Biochemist: The target is a DUF2059 domain-containing protein from Candidatus Tenderia electrophaga.

Target sequence: MKTKPLSLAVLLAAALAAQPAAQAADTTLAMEQMARIVLNLEEKPSEDARLTLDDIAEDSASTYNERILASSIKNLDKKIRPDDKATVLKVWTSPAASETEREMAKILLRFNEKPTAEARGALSQWVER

Starting minibinder: SKYEAAIREILEILREGIDSLTPEEFLAKMKAVKERYGIPDEEITIDKIIQYEKELEEEEEAA

Co-folded model of the target and the binder:
């Protein structure tokens, strides 16, 4: 059998090369700000968080999906409002949505008072350096 | 009605599968439910599914 011998150095190099790219390359400022807000959210956003979400929703640099997500987070009261659920589900299923946009949509669709441990893990990757 | 039965199945797929399904898998399963019930794709949209969920919640509160 002709297989390439396993090299510990090759495995280490591949792991190191892959580790930081997703955080730096894929996360917009809007998604980072939304992640910080959701990480600290209990039932509904604070007054300061609502102001930030308004800014995201009104900013011409925000994507259409980011505006939807910001509006839905602003309106949270323990769980996603029924009126927002259809549009957030459309973000989750949109081929145009970024990976962070789709993951946030999923987090909001199953949101119950505060983020789950799994959601906190994902959100923390978007805001950590 | 068959429309309500199809929508209930789609809602169950969403609730049970949100953590494990890709969006594409969810859309494929939603389409498969419509085909099984003989319902055209355009007759059941995400908006209608969520509107039915709202109505079901209101019905339970009234009971």
């Amino acid at each position: 059998m002709k297989t390439k011998p396993l090299s510990l150095a090759v495995l280490l190099a591949a792991a190191l090369a892959a580790q930081p790219a997703a955080q730096a390359a894929d996360t917009t400022l809007a998604m980072e700000q939304m992640a910080r807000i959701v990480l600290n959210l209990e039932e509904k956003p604070s007054e300061d968080a609502r102001l930030t979400l308004d800014d995201i929703a009104e900013d011409s640099a925000s994507t259409y999906n980011e505006r939807i997500l910001a509006s839905s987070i602003k309106n949270l009261d323990k769980k996603i409002r029924p009126d927002d659920k259809a549009t957030v589900l459309k973000v989750w299923t949109s081929p145009a949505a970024s990976e962070t946009e789709r993951e946030m949509a999923k987090i909001l669709l199953r949101f119950n008072e505060k983020p789950t441990a799994e959601a906190r893990g994902a959100l923390s990757q978007w805001v950590e350096r | 009605s068959k429309y309500e039965a199809a929508i209930r199945e789609i809602l169950e797929i969403l609730r049970e599968g949100i953590d494990s399904l890709t969006p594409e898998e969810f859309l494929a399963k939603m389409k498969a439910v419509k085909e099984r019930y003989g319902i055209p794709d355009e007759e059941i949209t995400i908006d209608k599914i969520i509107q039915y969920e709202k109505e079901l919640e209101e019905e339970e509160e009234a009971a």

Structural biologist: Every complex we discuss is a computed model, so the binding outcomes are predictions too, not measurements.

Biochemist: What does L14->F/I18->M/K54->R do to the binder?

Structural biologist: It ranks worse. In binder helix 1, F14 keeps leucine's contact with target L89 and adds K85 and L109, while M18 extends beyond target W92 and K106 to L109 and R110. In helix 3, R54 keeps the salt bridge to target D83 but leaves P82. Touching more residues need not mean fitting better, though no single change can be blamed.

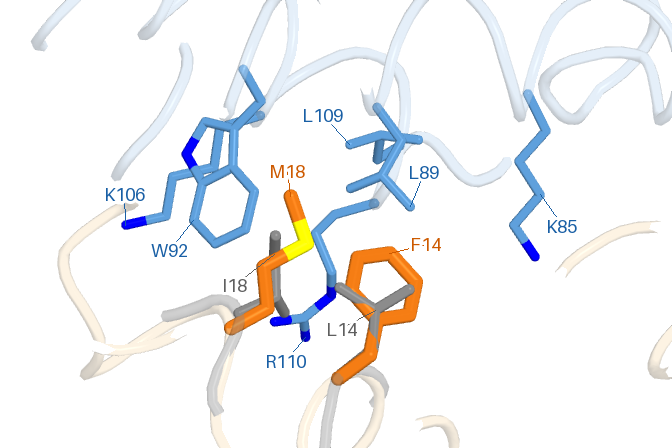
I18->M and L14->F near target K85, L89, W92, K106, L109 and R110, with old side chains gray, new ones orange and target residues blue. Here and below, any dashes link polar atoms that lie close in one sampled model; the text goes by what most predictions agree on, which may be fewer bonds.

Biochemist: And D19->N/P23->A/I50->L on the starting binder?

Structural biologist: Predicted affinity falls sharply, and the binder cannot be placed reliably. Originally, D19 pairs with target R110, P23 rests against target W92 and T93, and I50 covers target K85 and A86. All three helices change together, leaving the cause open.

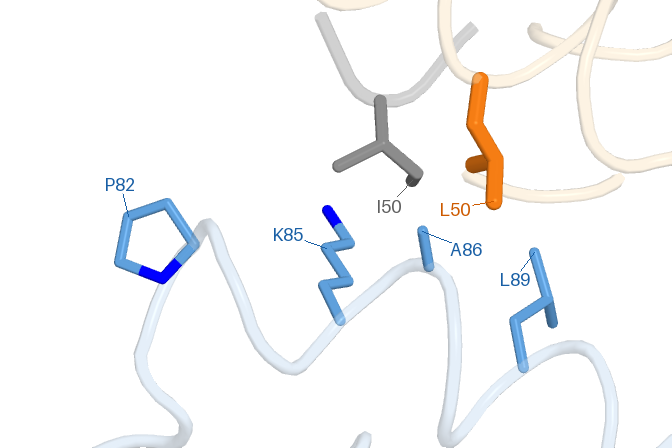
I50->L beside target P82, K85, A86 and L89.

Biochemist: What about E53->N alone?

Structural biologist: That is predicted to bind far worse. Binder E53 forms a salt bridge with target K85, and the shorter, neutral asparagine yields no trustworthy complex. I infer that a negative charge matters here.

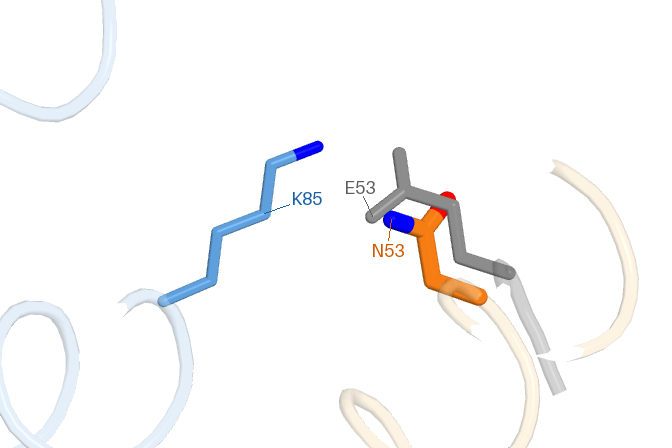
E53->N beside target K85.

Biochemist: How does P23->G, in helix 2, fare?

Structural biologist: The modelled interaction gets stronger, making this the best design so far. Glycine only grazes target W92 and T93, where proline sat against them, and binder E24 loses its salt bridge to target R102. However, binder L14 now reaches W92, and I18 and D19 gain backbone hydrogen bonds to target K106. Removing the ring may let helix 1 settle closer.

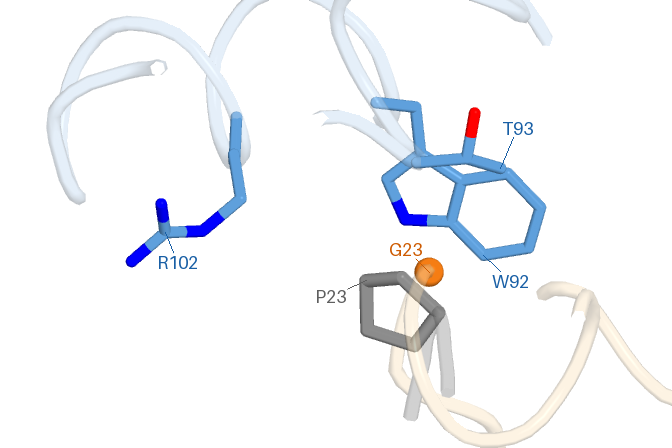
P23->G with target W92, T93 and R102.

Biochemist: With G23 in place, what comes of L27->F/E53->D?

Structural biologist: It ranks worse. Binder F27 meets target T93 as leucine did, and D53 keeps the salt bridge to target K85. The partners are unchanged, so the contacts don't explain the drop.

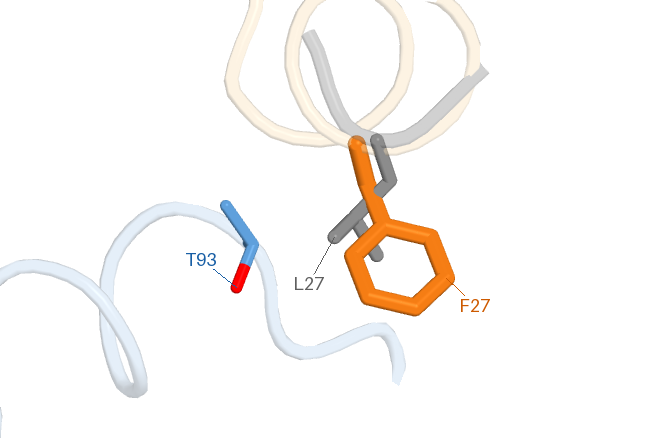
L27->F beside target T93.

Biochemist: Suppose leucine and isoleucine trade places, as in L14->I/I46->L?

Structural biologist: The swap is predicted to weaken binding. Binder I14 keeps target L89 but loses W92, and L46 keeps target L89 and K90 but loses A86, although binder F26 picks up target T93. These side chains are isomers, which suggests that the position of the branch matters for reaching this surface.

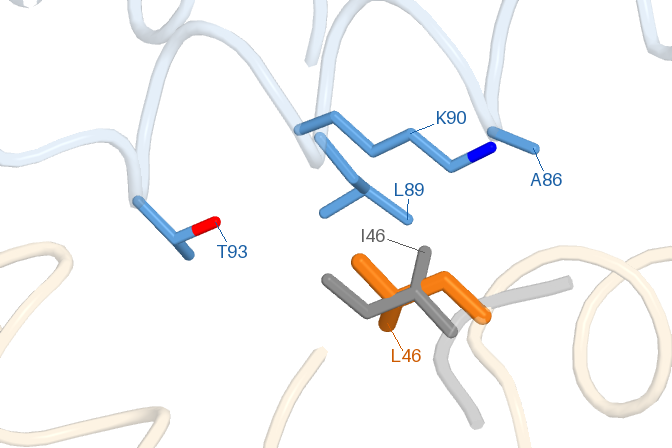
I46->L with target A86, L89, K90 and T93.

Biochemist: What happens with L14->E/L21->F/D47->P?

Structural biologist: It ranks far worse, with no dependable binding arrangement. Glutamate puts a charge where binder L14 met the hydrophobic L89 and W92 of the target. Phenylalanine enlarges L21, a binder loop residue touching W92. Proline removes the acid that paired with target K90 and may distort helix 3. Any of these could be costly.

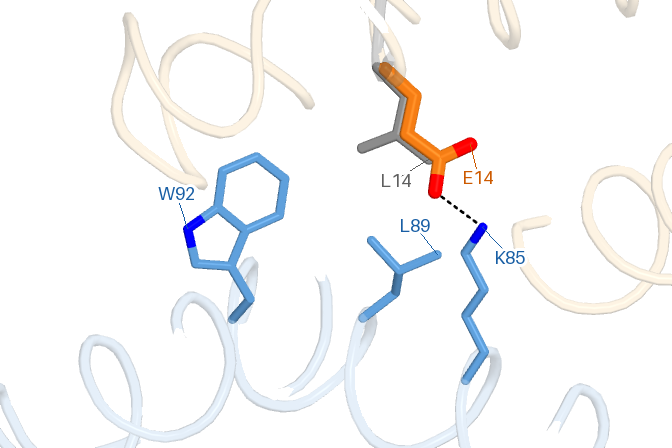
L14->E near target K85, L89 and W92.

Biochemist: And L14->F/D19->N/I46->V?

Structural biologist: Predicted affinity falls. Binder F14 adds target K85 and L109 to L89 and W92, and V46 keeps isoleucine's partners. N19 trades the salt bridge to target R110 for a hydrogen bond and loses the backbone bond to K106. Meanwhile, target L89 gains binder F26 but loses I50. Again the wider reach of F14 comes without an overall gain, though its own effect isn't isolated.

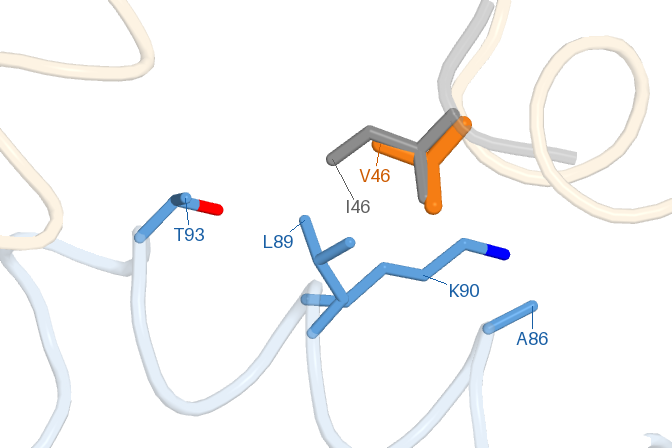
I46->V with target A86, L89, K90 and T93.

Biochemist: How does the binder respond to D19->W/I46->E/I50->Q?

Structural biologist: The modelled interaction gets much weaker, and its geometry is uncertain. Binder I46 and I50 both cover target A86 and L89, so polar replacements probably spoil a hydrophobic patch. Tryptophan also brings considerable bulk to the spot beside target K106 and R110.

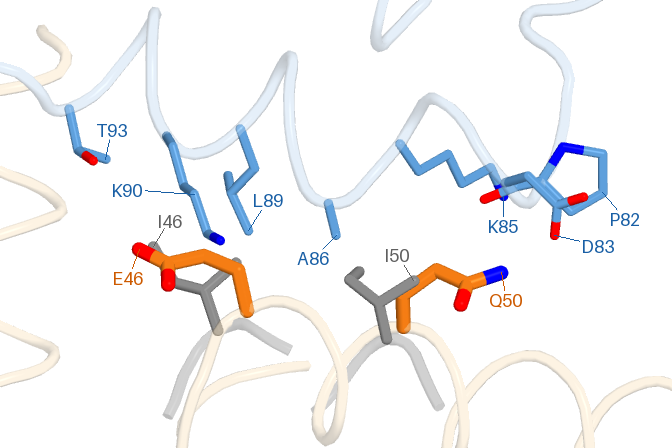
I46->E and I50->Q with target P82, D83, K85, A86, L89, K90 and T93.

Biochemist: What about D19->A/I50->M/E53->D?

Structural biologist: This is predicted to bind better and becomes the best design so far. Binder A19 gives up target R110 but keeps its backbone hydrogen bond to K106, so that salt bridge appears dispensable. M50 covers target K85, A86 and L89 as isoleucine did, and D53 still pairs with K85. Flexible methionine might fit more comfortably, but the gain belongs to the whole set, especially as D53 also appeared in a design that ranked worse.

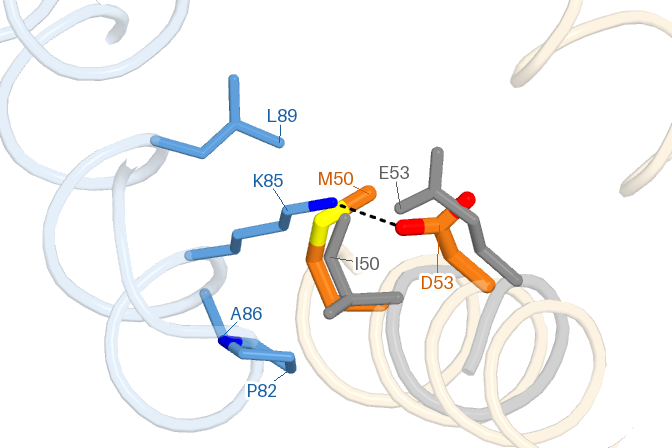
I50->M and E53->D with target P82, K85, A86 and L89.

Biochemist: Building on that, what does Q51->E do?

Structural biologist: Predicted affinity is essentially unchanged, and Q51 stays. Neither side chain at this helix 3 position makes lasting contact with the target, so the added charge seems to have no partner.

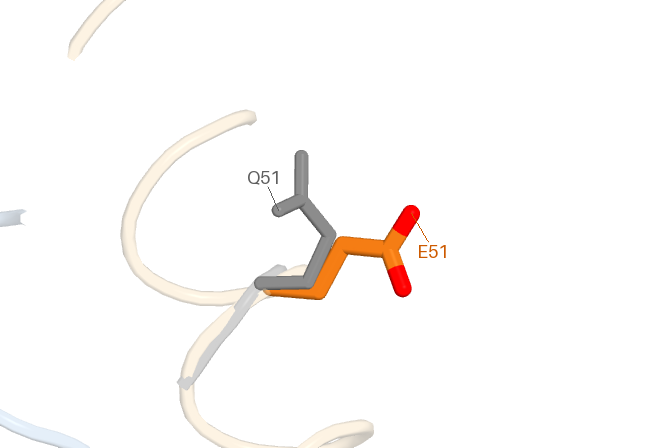
Q51->E, with no target residue near enough to draw.

Biochemist: And I18->L/G23->D?

Structural biologist: It ranks far worse, and the model finds no convincing placement. Binder I18 lies against target W92, L109 and R110, with a backbone hydrogen bond to K106, and leucine changes its shape. Aspartate adds bulk and charge at binder position 23, beside target W92 and T93. Either could disturb the fit around that tryptophan.

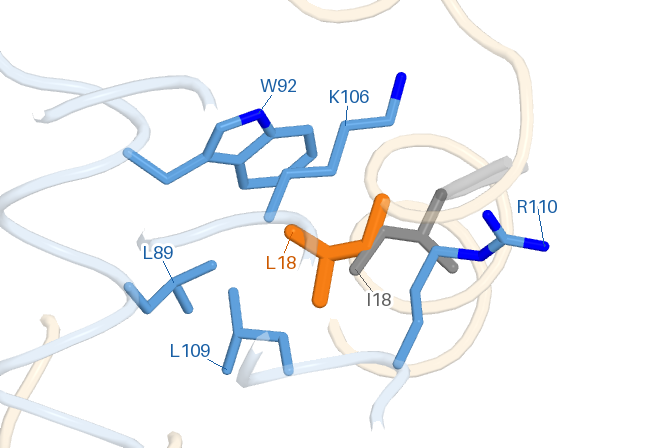
I18->L, with the variant laid onto the earlier design's pose, near target L89, W92, K106, L109 and R110.

Biochemist: Where does A19->K/L21->A/D47->E land?

Structural biologist: It is predicted to weaken binding greatly. Binder K19 only brushes target K106, R110 and E118, and positions 18 and 19 both lose their backbone bonds to K106. A21 keeps its own bond to K106 but loses W92, while E47 preserves the salt bridge to target K90. A lysine beside positive target residues may be repelled, though the shortened loop residue could matter too.

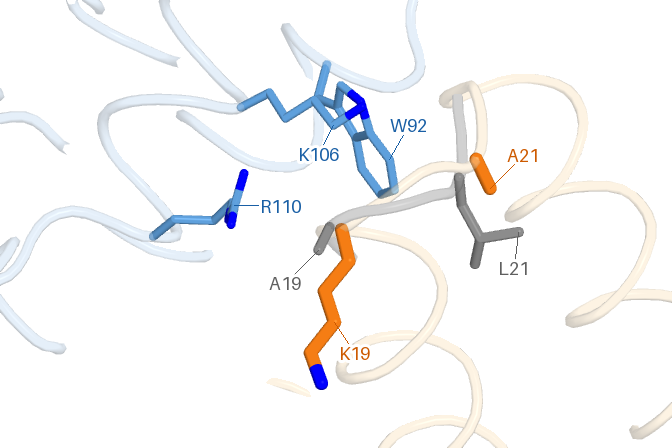
L21->A and A19->K with target W92, K106 and R110.

Biochemist: What is the outcome of L21->F/I46->L/M50->F?

Structural biologist: Predicted affinity drops steeply. Binder F21 still touches target W92 but loses the backbone hydrogen bond to K106. L46 again misses target A86, and F50 retains methionine's partners. Rigid rings may be hard to accommodate here, but their effect can't be separated from that of L46.

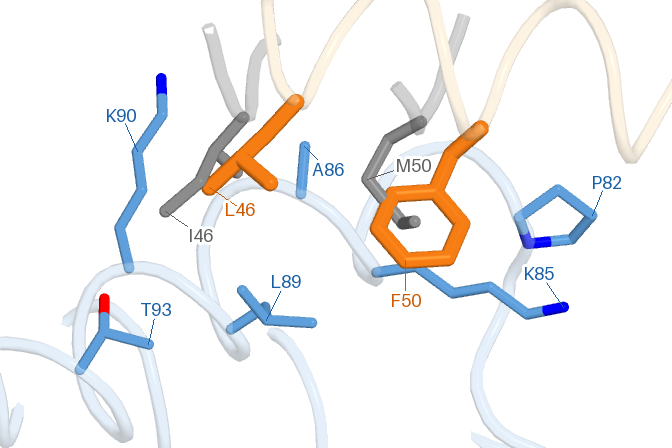
M50->F and I46->L with target P82, K85, A86, L89, K90 and T93.

Biochemist: How about E16->K/G17->L, in helix 1?

Structural biologist: The pair ranks better, giving a new best design so far. Neither position holds a steady contact with the target before or after, so the interface offers no explanation. Leucine favors a helix more than glycine does and might steady the stretch carrying binder I18 and A19, but that is conjecture, and the lysine may contribute.

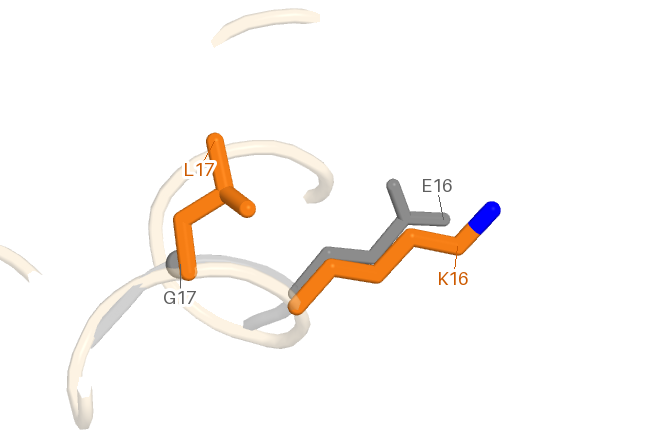
E16->K and G17->L, with no target residue close enough to show.

Biochemist: Keeping those, what follows from L27->H/K54->Y?

Structural biologist: The modelled interaction gets weaker. Binder H27 hardly reaches target T93, which leucine rested against. Y54 stays on target P82 but, being neutral, loses the salt bridge to D83. Either loss could account for the result.

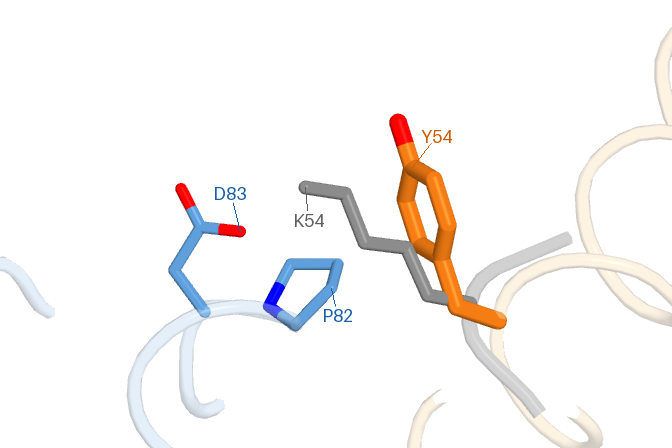
K54->Y beside target P82 and D83.

Biochemist: What does G23->A do alone?

Structural biologist: It is predicted to bind worse. Alanine makes fuller contact with target W92 and T93, yet binder L14 and L21 lose W92, and A19 loses its backbone bond to target K106. Even a methyl group seems to act as a wedge, consistent with glycine also ranking above proline.

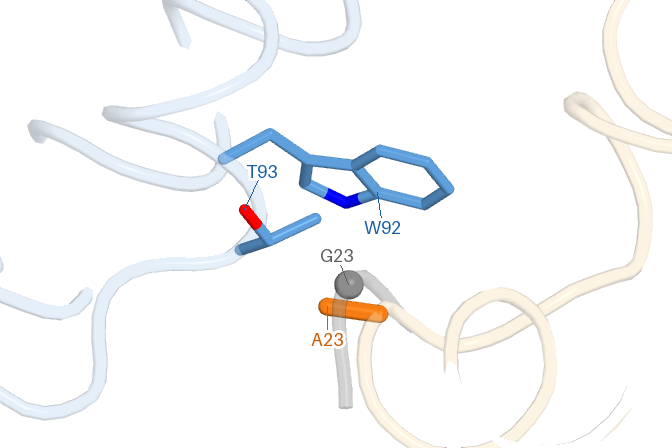
G23->A beside target W92 and T93.

Biochemist: And L21->A by itself?

Structural biologist: Predicted affinity falls. Binder A21 keeps the backbone hydrogen bond to target K106 but no longer reaches W92. Binder I18 also loses its packing against K106, and F26 loses target L89. The leucine appears both to cover the tryptophan and to support neighboring contacts.

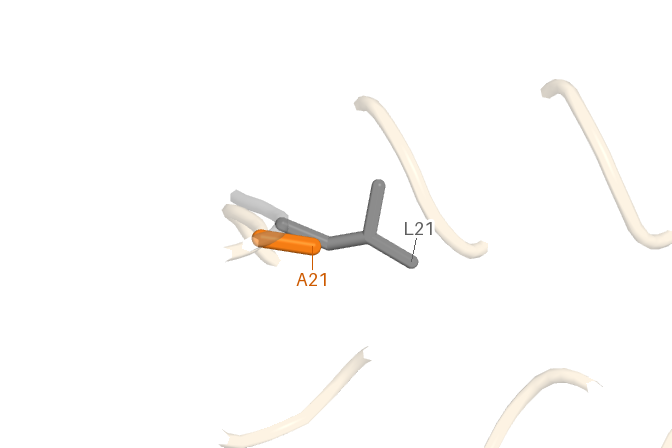
L21->A, with the old binder laid onto the new pose and no target residue near enough to draw.

Biochemist: Which design is best overall?

Structural biologist: The one carrying E16->K/G17->L/D19->A/P23->G/I50->M/E53->D. It ranks far better than the start, and its interface is predicted with confidence.

Final minibinder: SKYEAAIREILEILRKLIASLTGEEFLAKMKAVKERYGIPDEEITIDKIMQYDKELEEEEEAA

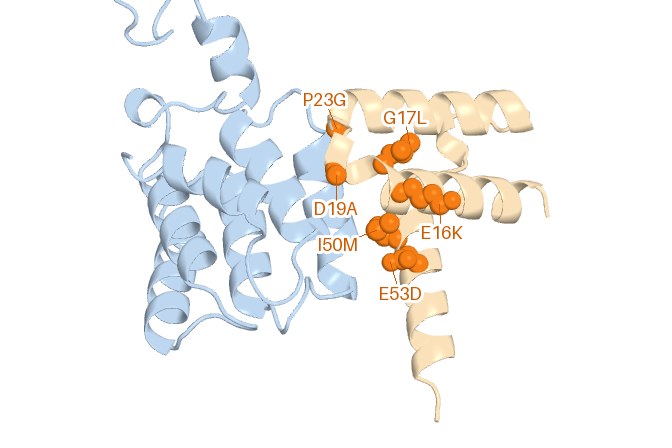
The whole final complex, with the target pale blue, the binder pale orange and side chains that differ from the start as orange spheres.

Biochemist: So what does this target want from a binder?

Structural biologist: The predictions favor hydrophobic cover for the helical surface around target A86, L89 and W92. Binder L14 and F26 meet both L89 and W92, I18 and L21 surround W92, I46 and M50 cover A86 and L89, and L27 rests on target T93. Glycine is favored at binder position 23, apparently leaving room for the backbone of I18, A19 and L21 to hydrogen-bond with target K106. A small alanine suffices at 19.

Along binder helix 3, the models favor complementary charges: D47 opposite target K90, D53 and E57 opposite target K85, and K54 opposite target D83. K16 and L17 are favored as a pair, without direct contact.

The clearest things to avoid, each shown by a single change, are asparagine in place of the acid at binder position 53, even a small side chain at 23, and trimming L21 to alanine. Combined changes also argue, less directly, against polar residues at 14, 46 and 50, aromatic rings at 14, 21, 27 and 50, leucine at 46, and lysine or tryptophan at 19.